Side-chain choices in a minibinder for a CATRA-associated small protein

The target is a CATRA-Associated Small Protein domain-containing protein from Saccharothrix sp. NRRL B-16348, with this sequence: MVTADRIDAELIEDARAVLDDIVSWKLVPPRWDVVAAFLRNLLAALDTDDAEGFRDAVLELELTGPARYTRVGHAEATVTSARDDVLELVGAVVDGLDVDRSLSEDTAEGHD

The starting binder is a helical design of 77 residues: PSIAEYRIAITTLRLQLTTTERKLEELYKIRKEKNISKEDRENVEADIAMLKRIKKLLKQKLARVIAELKRAEAAAQ

Computed backbone of the complex, before any changes:
Amino acid sequence: MVTADRIDAELIEDARAVLDDIVSWKLVPPRWDVVAAFLRNLLAALDTDDAEGFRDAVLELELTGPARYTRVGHAEATVTSARDDVLELVGAVVDGLDVDRSLSEDTAEGHD
Amino acid sequence: PSIAEYRIAITTLRLQLTTTERKLEELYKIRKEKNISKEDRENVEADIAMLKRIKKLLKQKLARVIAELKRAEAAAQ
């Protein structure tokens, strides 16, 4: 089976890992705008079943995130937790991942 | 994208991969230290896991962009 153009289970698990991480991130405010843009790319890729775009967005999110361990310059000045708009985007992606699973199980929808 | 833009992308991806590999090597050294706290050890392990995912994704993208460059070069001949 050739999987180069499909959003497979491994890629979804990678996406869930970075989405879970984002809620604990501390970033300077301009970097949150970058995170938001990549989350929108991730959501768009999910909506269009674009595995290449999805993979790229997961990579860019991972590259944007902070290290958890630092040996030098351990200062948190000027960093913040995720804004509400970023958290809303995270939720939208998680919901989209769950909807894909529901559609595979032939589940009805119709909320909101 | 032009052939020159593909080559810039490949150079960027190779630098990112080299940087990721160097960060992993440093963390492997830190993991072997006897005097790190449990919390620091957990953070080191989390960073290693994250960098391994980054390395995997960078390798995949690099392979794709190289293939695209080869196709673009063939089309130009």
């Amino acid at each position: 089976m050739v999987t180069a153009d499909r959003i497979d289970a491994e890629l979804i698990e990678d996406a869930r890992a970075v989405l879970d991480d984002i809620v604990s991130w501390k970033l300077v405010p301009p970097r949150w705008d970058v995170v938001a843009a990549f989350l929108r790319n991730l959501l768009a890729a999910l909506d269009t079943d674009d595995a290449e775009g999805f993979r790229d967005a997961v990579l860019e999110l991972e590259l944007t995130g902070p290290a958890r361990y630092t040996r030098v310059g351990h200062a948190e000045a000027t960093v913040t937790s995720a804004r509400d708009d970023v958290l809303e985007l995270v939720g939208a992606v998680v919901d989209g991942l769950d909807v894909d699973r529901s559609l595979s199980e032939d589940t009805a929808e119709g909320h909101d | 994208p032009s052939i020159a833009e593909y080559r810039i992308a490949i150079t960027t991806l190779r630098l990112q991969l080299t940087t990721t590999e160097r960060k992993l090597e440093e963390l492997y050294k830190i993991r072997k230290e006897k005097n790190i706290s449990k919390e620091d050890r957990e953070n080191v392990e989390a960073d290693i896991a994250m960098l391994k995912r980054i390395k995997k994704l960078l390798k995949q993208k690099l392979a794709r962009v190289i293939a695209e460059l080869k196709r673009a070069e063939a089309a130009a001949q």

The target site includes an acidic helical face bearing E10, D14 and D21, a helix running through E52, D56, L59 and E62, and the following loop, G65 to Y69. The binder lies across it mainly with its second helix. All structures and effects on binding described here are computed, not measured.

What happens with M50K, where the binder's methionine only grazes target E62 and P66? The replacement is expected to enhance affinity greatly, and it enters the working design. K50 rests against target E62 and hydrogen-bonds to the backbone of E62, G65 and P66, while binder N43 and A46 gain contacts with target R68. Lysine's charged tip probably satisfies carbonyl oxygens exposed where the target helix ends, which methionine cannot do.

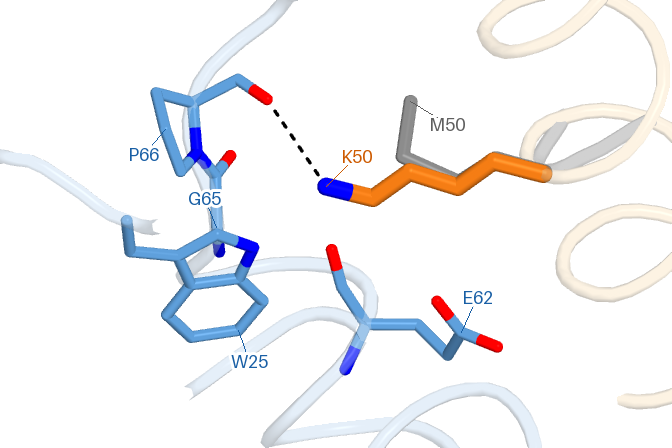
M50K beside target E62, G65 and P66, with the old side chain gray, the new one orange and target residues blue. Throughout, dashed lines are the polar contacts of just the one model drawn; the discussion ignores those that don't recur across predictions.

Binder R53 lies against target D14 and A17 and forms salt bridges with D21 and E62, so how does R53F fare? Affinity is expected to stay about the same, and R53 remains. The phenylalanine packs against target D14, V58 and E62, while binder K50 and K56 lose some polar contacts. Packing by the broad ring may offset the lost charge pairs.

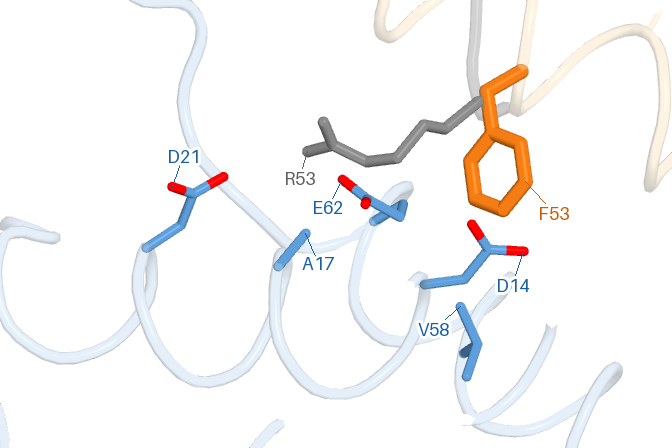
R53F among target D14, A17, D21, V58 and E62.

What about L17I+E39Q+E68R, given that binder L17 and E39 have no lasting target contact and E68 sits near the like-charged target E52? Little change in affinity is expected, and the set is not kept. I17 and Q39 stay clear of the target. The binder's new R68 pairs with target E52, but binder R64 loses its bridge to that residue and N43 its hydrogen bond to target R68, so gains and losses may cancel.

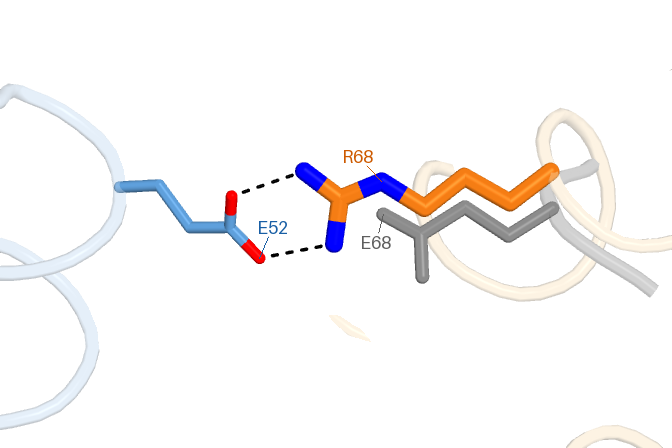
E68R near target E52.

Can R53K stand in for the binder arginine that bridges target D21 and E62? It is expected to reduce affinity and is rejected. K53 pairs with target D14 instead, giving up both original bridges and the packing. Since phenylalanine is tolerated here, a broad side chain that covers the surface seems to matter more than positive charge alone.

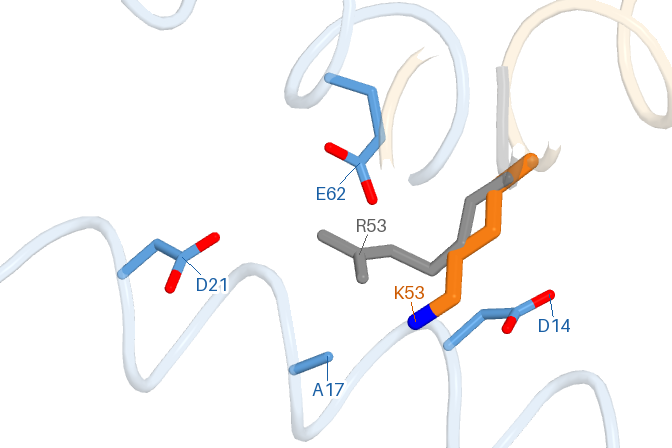
R53K with target D14, A17, D21 and E62.

What follows from E26N+L27G+K61T, when binder E26 and L27 brush target R71 and Y69, respectively, and K61 forms a salt bridge with target D56? The set is expected to reduce affinity sharply and is dropped. No reliable bound arrangement emerges, so new contacts cannot be described. Threonine cannot replace the charge pair, and glycine may weaken the binder's first helix, but these effects cannot be separated.

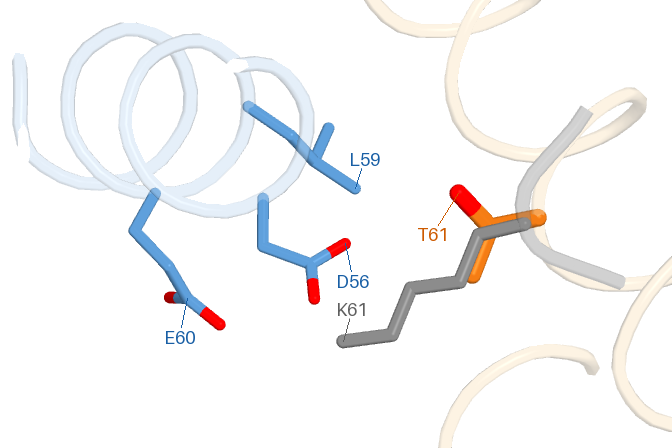
K61T near target D56, L59 and E60.

How does I8T+T19E+E68R compare, with binder I8 and T19 lacking steady target contacts and E68 again facing target E52? This combination is expected to enhance affinity, and all three replacements join K50 in the working design. Binder R68 forms a salt bridge with target E52, while T8 and E19 remain off the interface. Turning repulsion into attraction is a plausible benefit, but E68R brought no net gain with its earlier partners, so it cannot take sole credit.

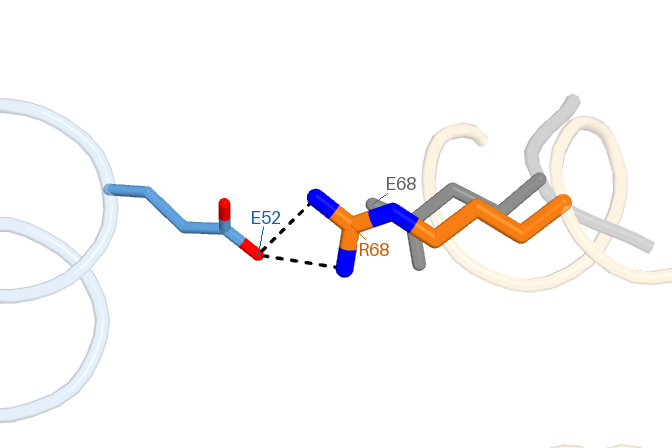
The binder's E68R replacement beside target E52.

What does R64T do, given that binder R64 bridges target E52 and D56 but also lies near the positive R55? Expected affinity is essentially unchanged, and the working design keeps R64. The threonine makes no lasting target contact. Binder R68 and K61 already pair with those acids, and relief from the nearby like charge may make up for the lost bridges.

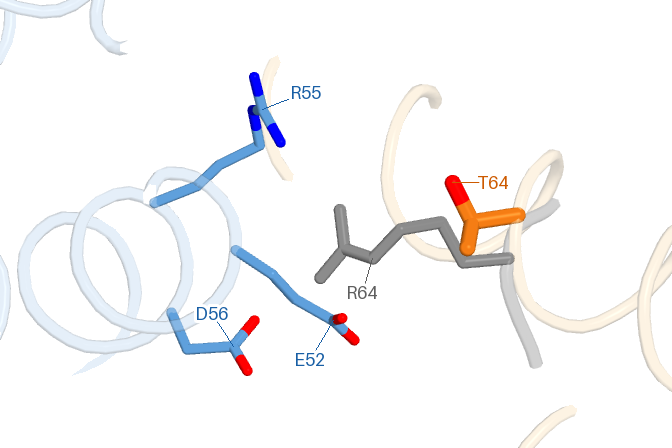
R64T near target E52, R55 and D56.

Binder Q16 skims target L63, while E39 and E45 make no steady contact, so what comes of Q16M+E39Q+E45T? A large reduction in affinity is expected, and none is retained. M16 packs on target L63 and binder E33 pairs with target R71, but binder N43 and A46 lose contacts with target R68. Q39 and T45 stay off the target. The contacts do not readily explain so large a drop.

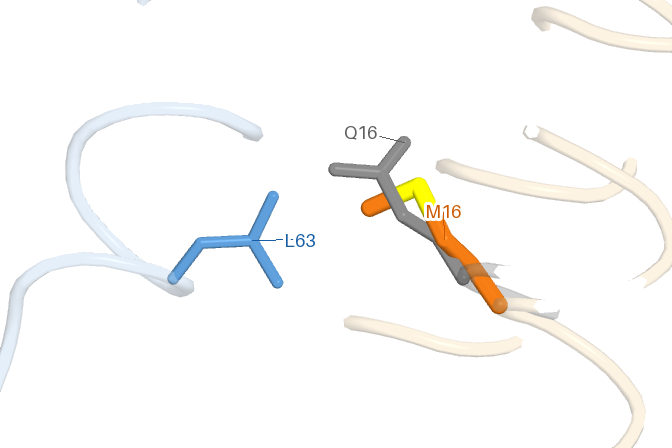
Q16M beside target L63.

What is the effect of I30V+D47F+L57A, where binder I30 rests on target Y69, D47 hydrogen-bonds to the backbone of target R68 and Y69, and L57 packs against target R55, V58 and L59? These replacements are expected to reduce affinity greatly and are discarded. F47 lies along target P66 to Y69 without the hydrogen bonds, V30 hardly reaches Y69, and A57 keeps only L59. New contacts form elsewhere on the loop, but probably cannot repay the combined loss of backbone bonding and hydrophobic packing.

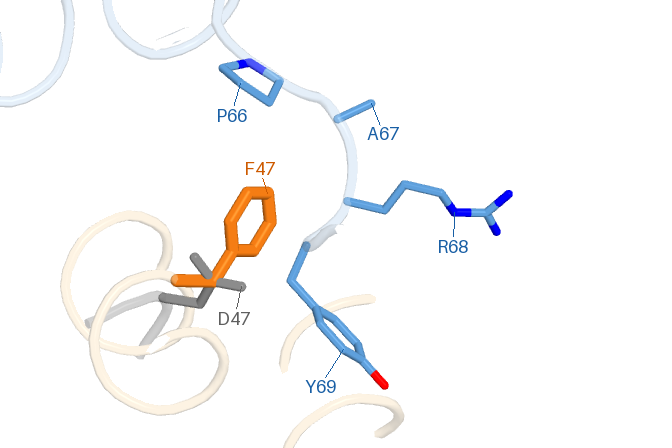
D47F along target P66, A67, R68 and Y69.

Consider D40K+N43E+R53Q: with binder D40 against target Y69, N43 engaging target R68 and Y69, and R53 bridging target D21 and E62, what should happen? Affinity is expected to fall steeply, so the working design stands. The binder adopts a different pose in which none of the new residues holds a target contact. Disturbing the loop contacts and the acidic patch together may leave too little to fix the original placement.

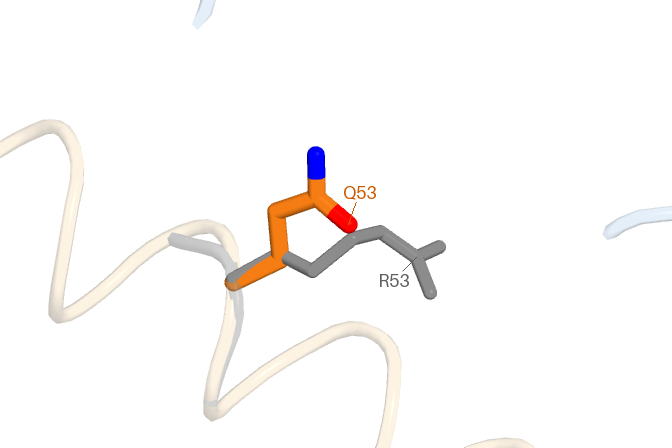
R53Q, with the old binder laid onto the new pose and no target residue near enough to draw.

How about L27V+I30F+R68H, where binder L27 grazes target Y69, I30 packs on it, and binder R68 pairs with target E52? The trial is expected to reduce affinity and is not carried forward. V27 loses touch with Y69, F30 still packs there, and H68 only brushes E52. Histidine is shorter than arginine and mostly uncharged, so the missing salt bridge may contribute, though the other replacements could too.

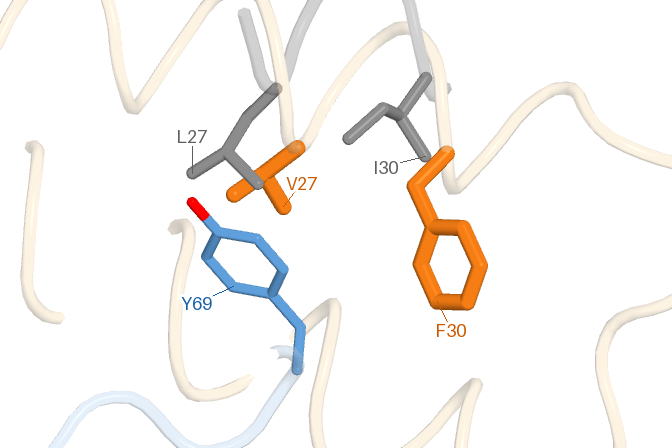
I30F and L27V near target Y69.

Binder N43 contacts target R68 and Y69, K56 bridges target E10 and D14, and Q60 hydrogen-bonds to target R55, so what does N43W+K56R+Q60K bring? It is expected to reduce affinity substantially and is set aside. R56 preserves the bridges, while K60 gains one with target E10 but puts positive charge beside R55. W43 packs on target R68 without hydrogen bonding, and binder D40, V44 and A46 lose their loop packing. A bulky ring displacing the loop and repulsion at R55 are both possible causes.

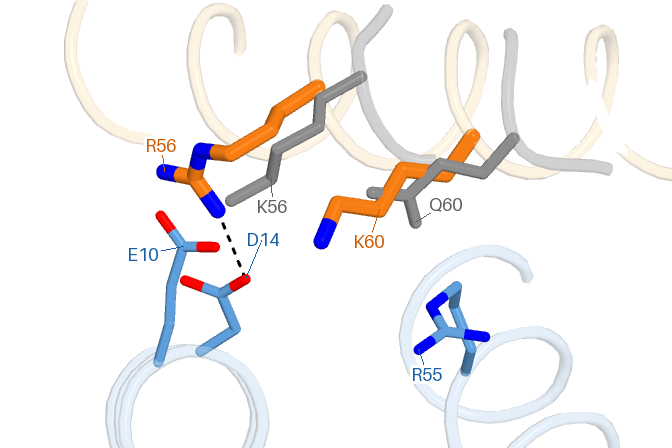
K56R and Q60K with target E10, D14 and R55.

What happens when L57F alters the binder leucine nestled against target R55, V58 and L59? A large loss of affinity is expected, and leucine stays. F57 still touches target R55 and L59 but not V58, and binder R53 loses its hold on target A17 and D21. The rigid ring probably fits this spot poorly and shifts neighboring contacts, so being hydrophobic is not enough.

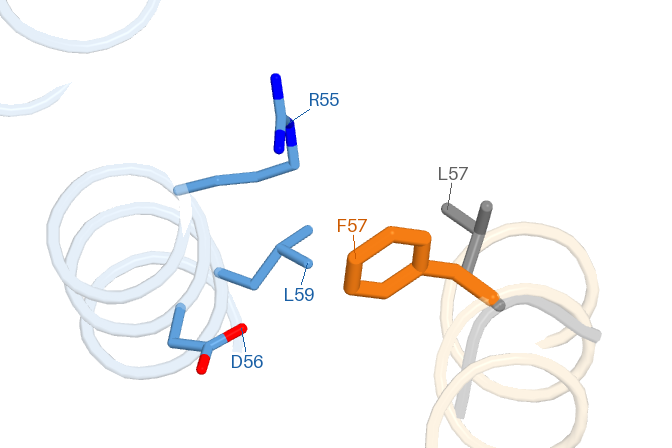
L57F near target R55, D56 and L59, with the old binder laid onto the new pose.

What of I30W+K50Y+Q60D, when binder I30 packs on target Y69, K50 bonds to the target backbone at E62, G65 and P66, and Q60 bonds to target R55? The set is expected to reduce affinity severely and is abandoned. The variant has no dependable binding pose. Tyrosine is unlikely to reproduce lysine's backbone bonding, which fits the earlier M50K result, although the other replacements may share responsibility.

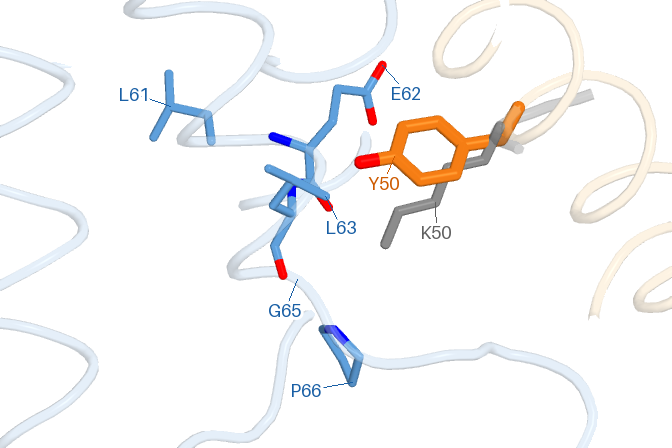
K50Y near target E62, G65 and P66, with the variant laid onto the earlier design's pose.

How does D40Y+R53I+R68K turn out, given that binder D40 touches target Y69, R53 bridges target D21 and E62, and binder R68 bridges target E52? Expected affinity is far lower, and the working design is unchanged. Here too, no trustworthy pose is found. Isoleucine lacks both arginine's reach and phenylalanine's flat face, but this trial cannot single it out.

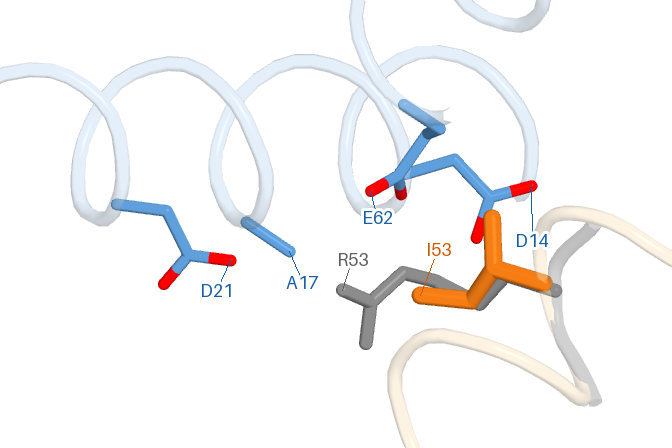
R53I near target D14, A17, D21 and E62, with the variant laid onto the earlier design's pose.

What does D40W do at the binder position that rests against target Y69? It is expected to reduce affinity, so aspartate is retained. W40 also packs on Y69, but binder N43 and V44 lose contact with that tyrosine, and N43 no longer hydrogen-bonds to target R68. The large ring seems to crowd its neighbors away from the loop.

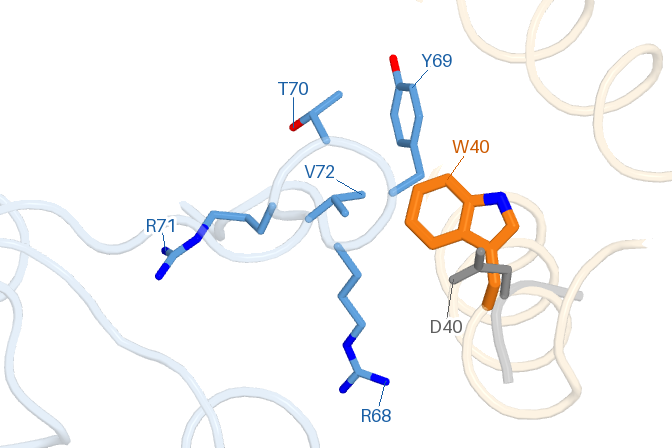
D40W beside the target loop from R68 to V72.

What does E39Q do alone, where the binder's glutamate has no steady target contact? No appreciable change in affinity is expected, and E39 stays. Q39 only skims target R68. This tolerance suggests that the large loss with Q16M+E39Q+E45T comes from the other replacements or from the combination.

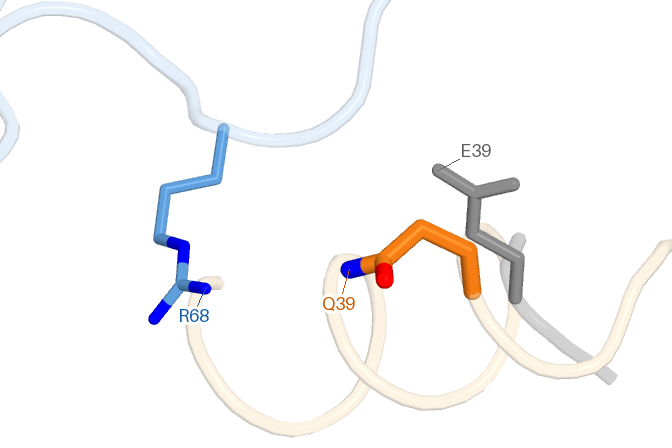
E39Q near target R68.

The best design overall carries I8T+T19E+M50K+E68R and is expected to bind far more strongly than the starting binder. Its sequence is: PSIAEYRTAITTLRLQLTETERKLEELYKIRKEKNISKEDRENVEADIAKLKRIKKLLKQKLARVIARLKRAEAAAQ

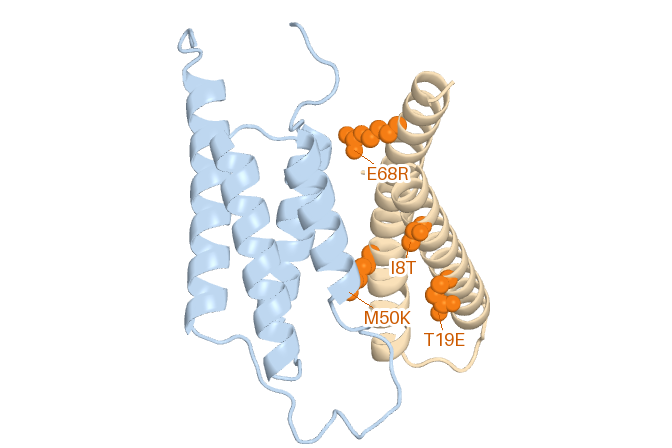
The whole final complex, with the target pale blue, the binder pale orange and side chains that differ from the start shown as orange spheres.

For this target, the predictions most clearly favor lysine at binder position 50, bonding to the backbone where the target helix turns into the loop. They favor leucine over phenylalanine at 57, beside the packing of binder I54 and L58, and a broad side chain at 53, where arginine or phenylalanine serves better than lysine. Along the target loop, the favored design uses modest side chains at binder I30, D40, N43, V44 and A46, with D47 bonding to the backbone, though most of these were not tested singly.

The favored design also meets the target's acids with binder K56, K61 and R68, and its R55 with neutral Q60, while binder R64 appears dispensable once R68 is present. The predictions discourage bulky rings at binder positions 40 and 57, lysine at 53, and changing several established contacts at once.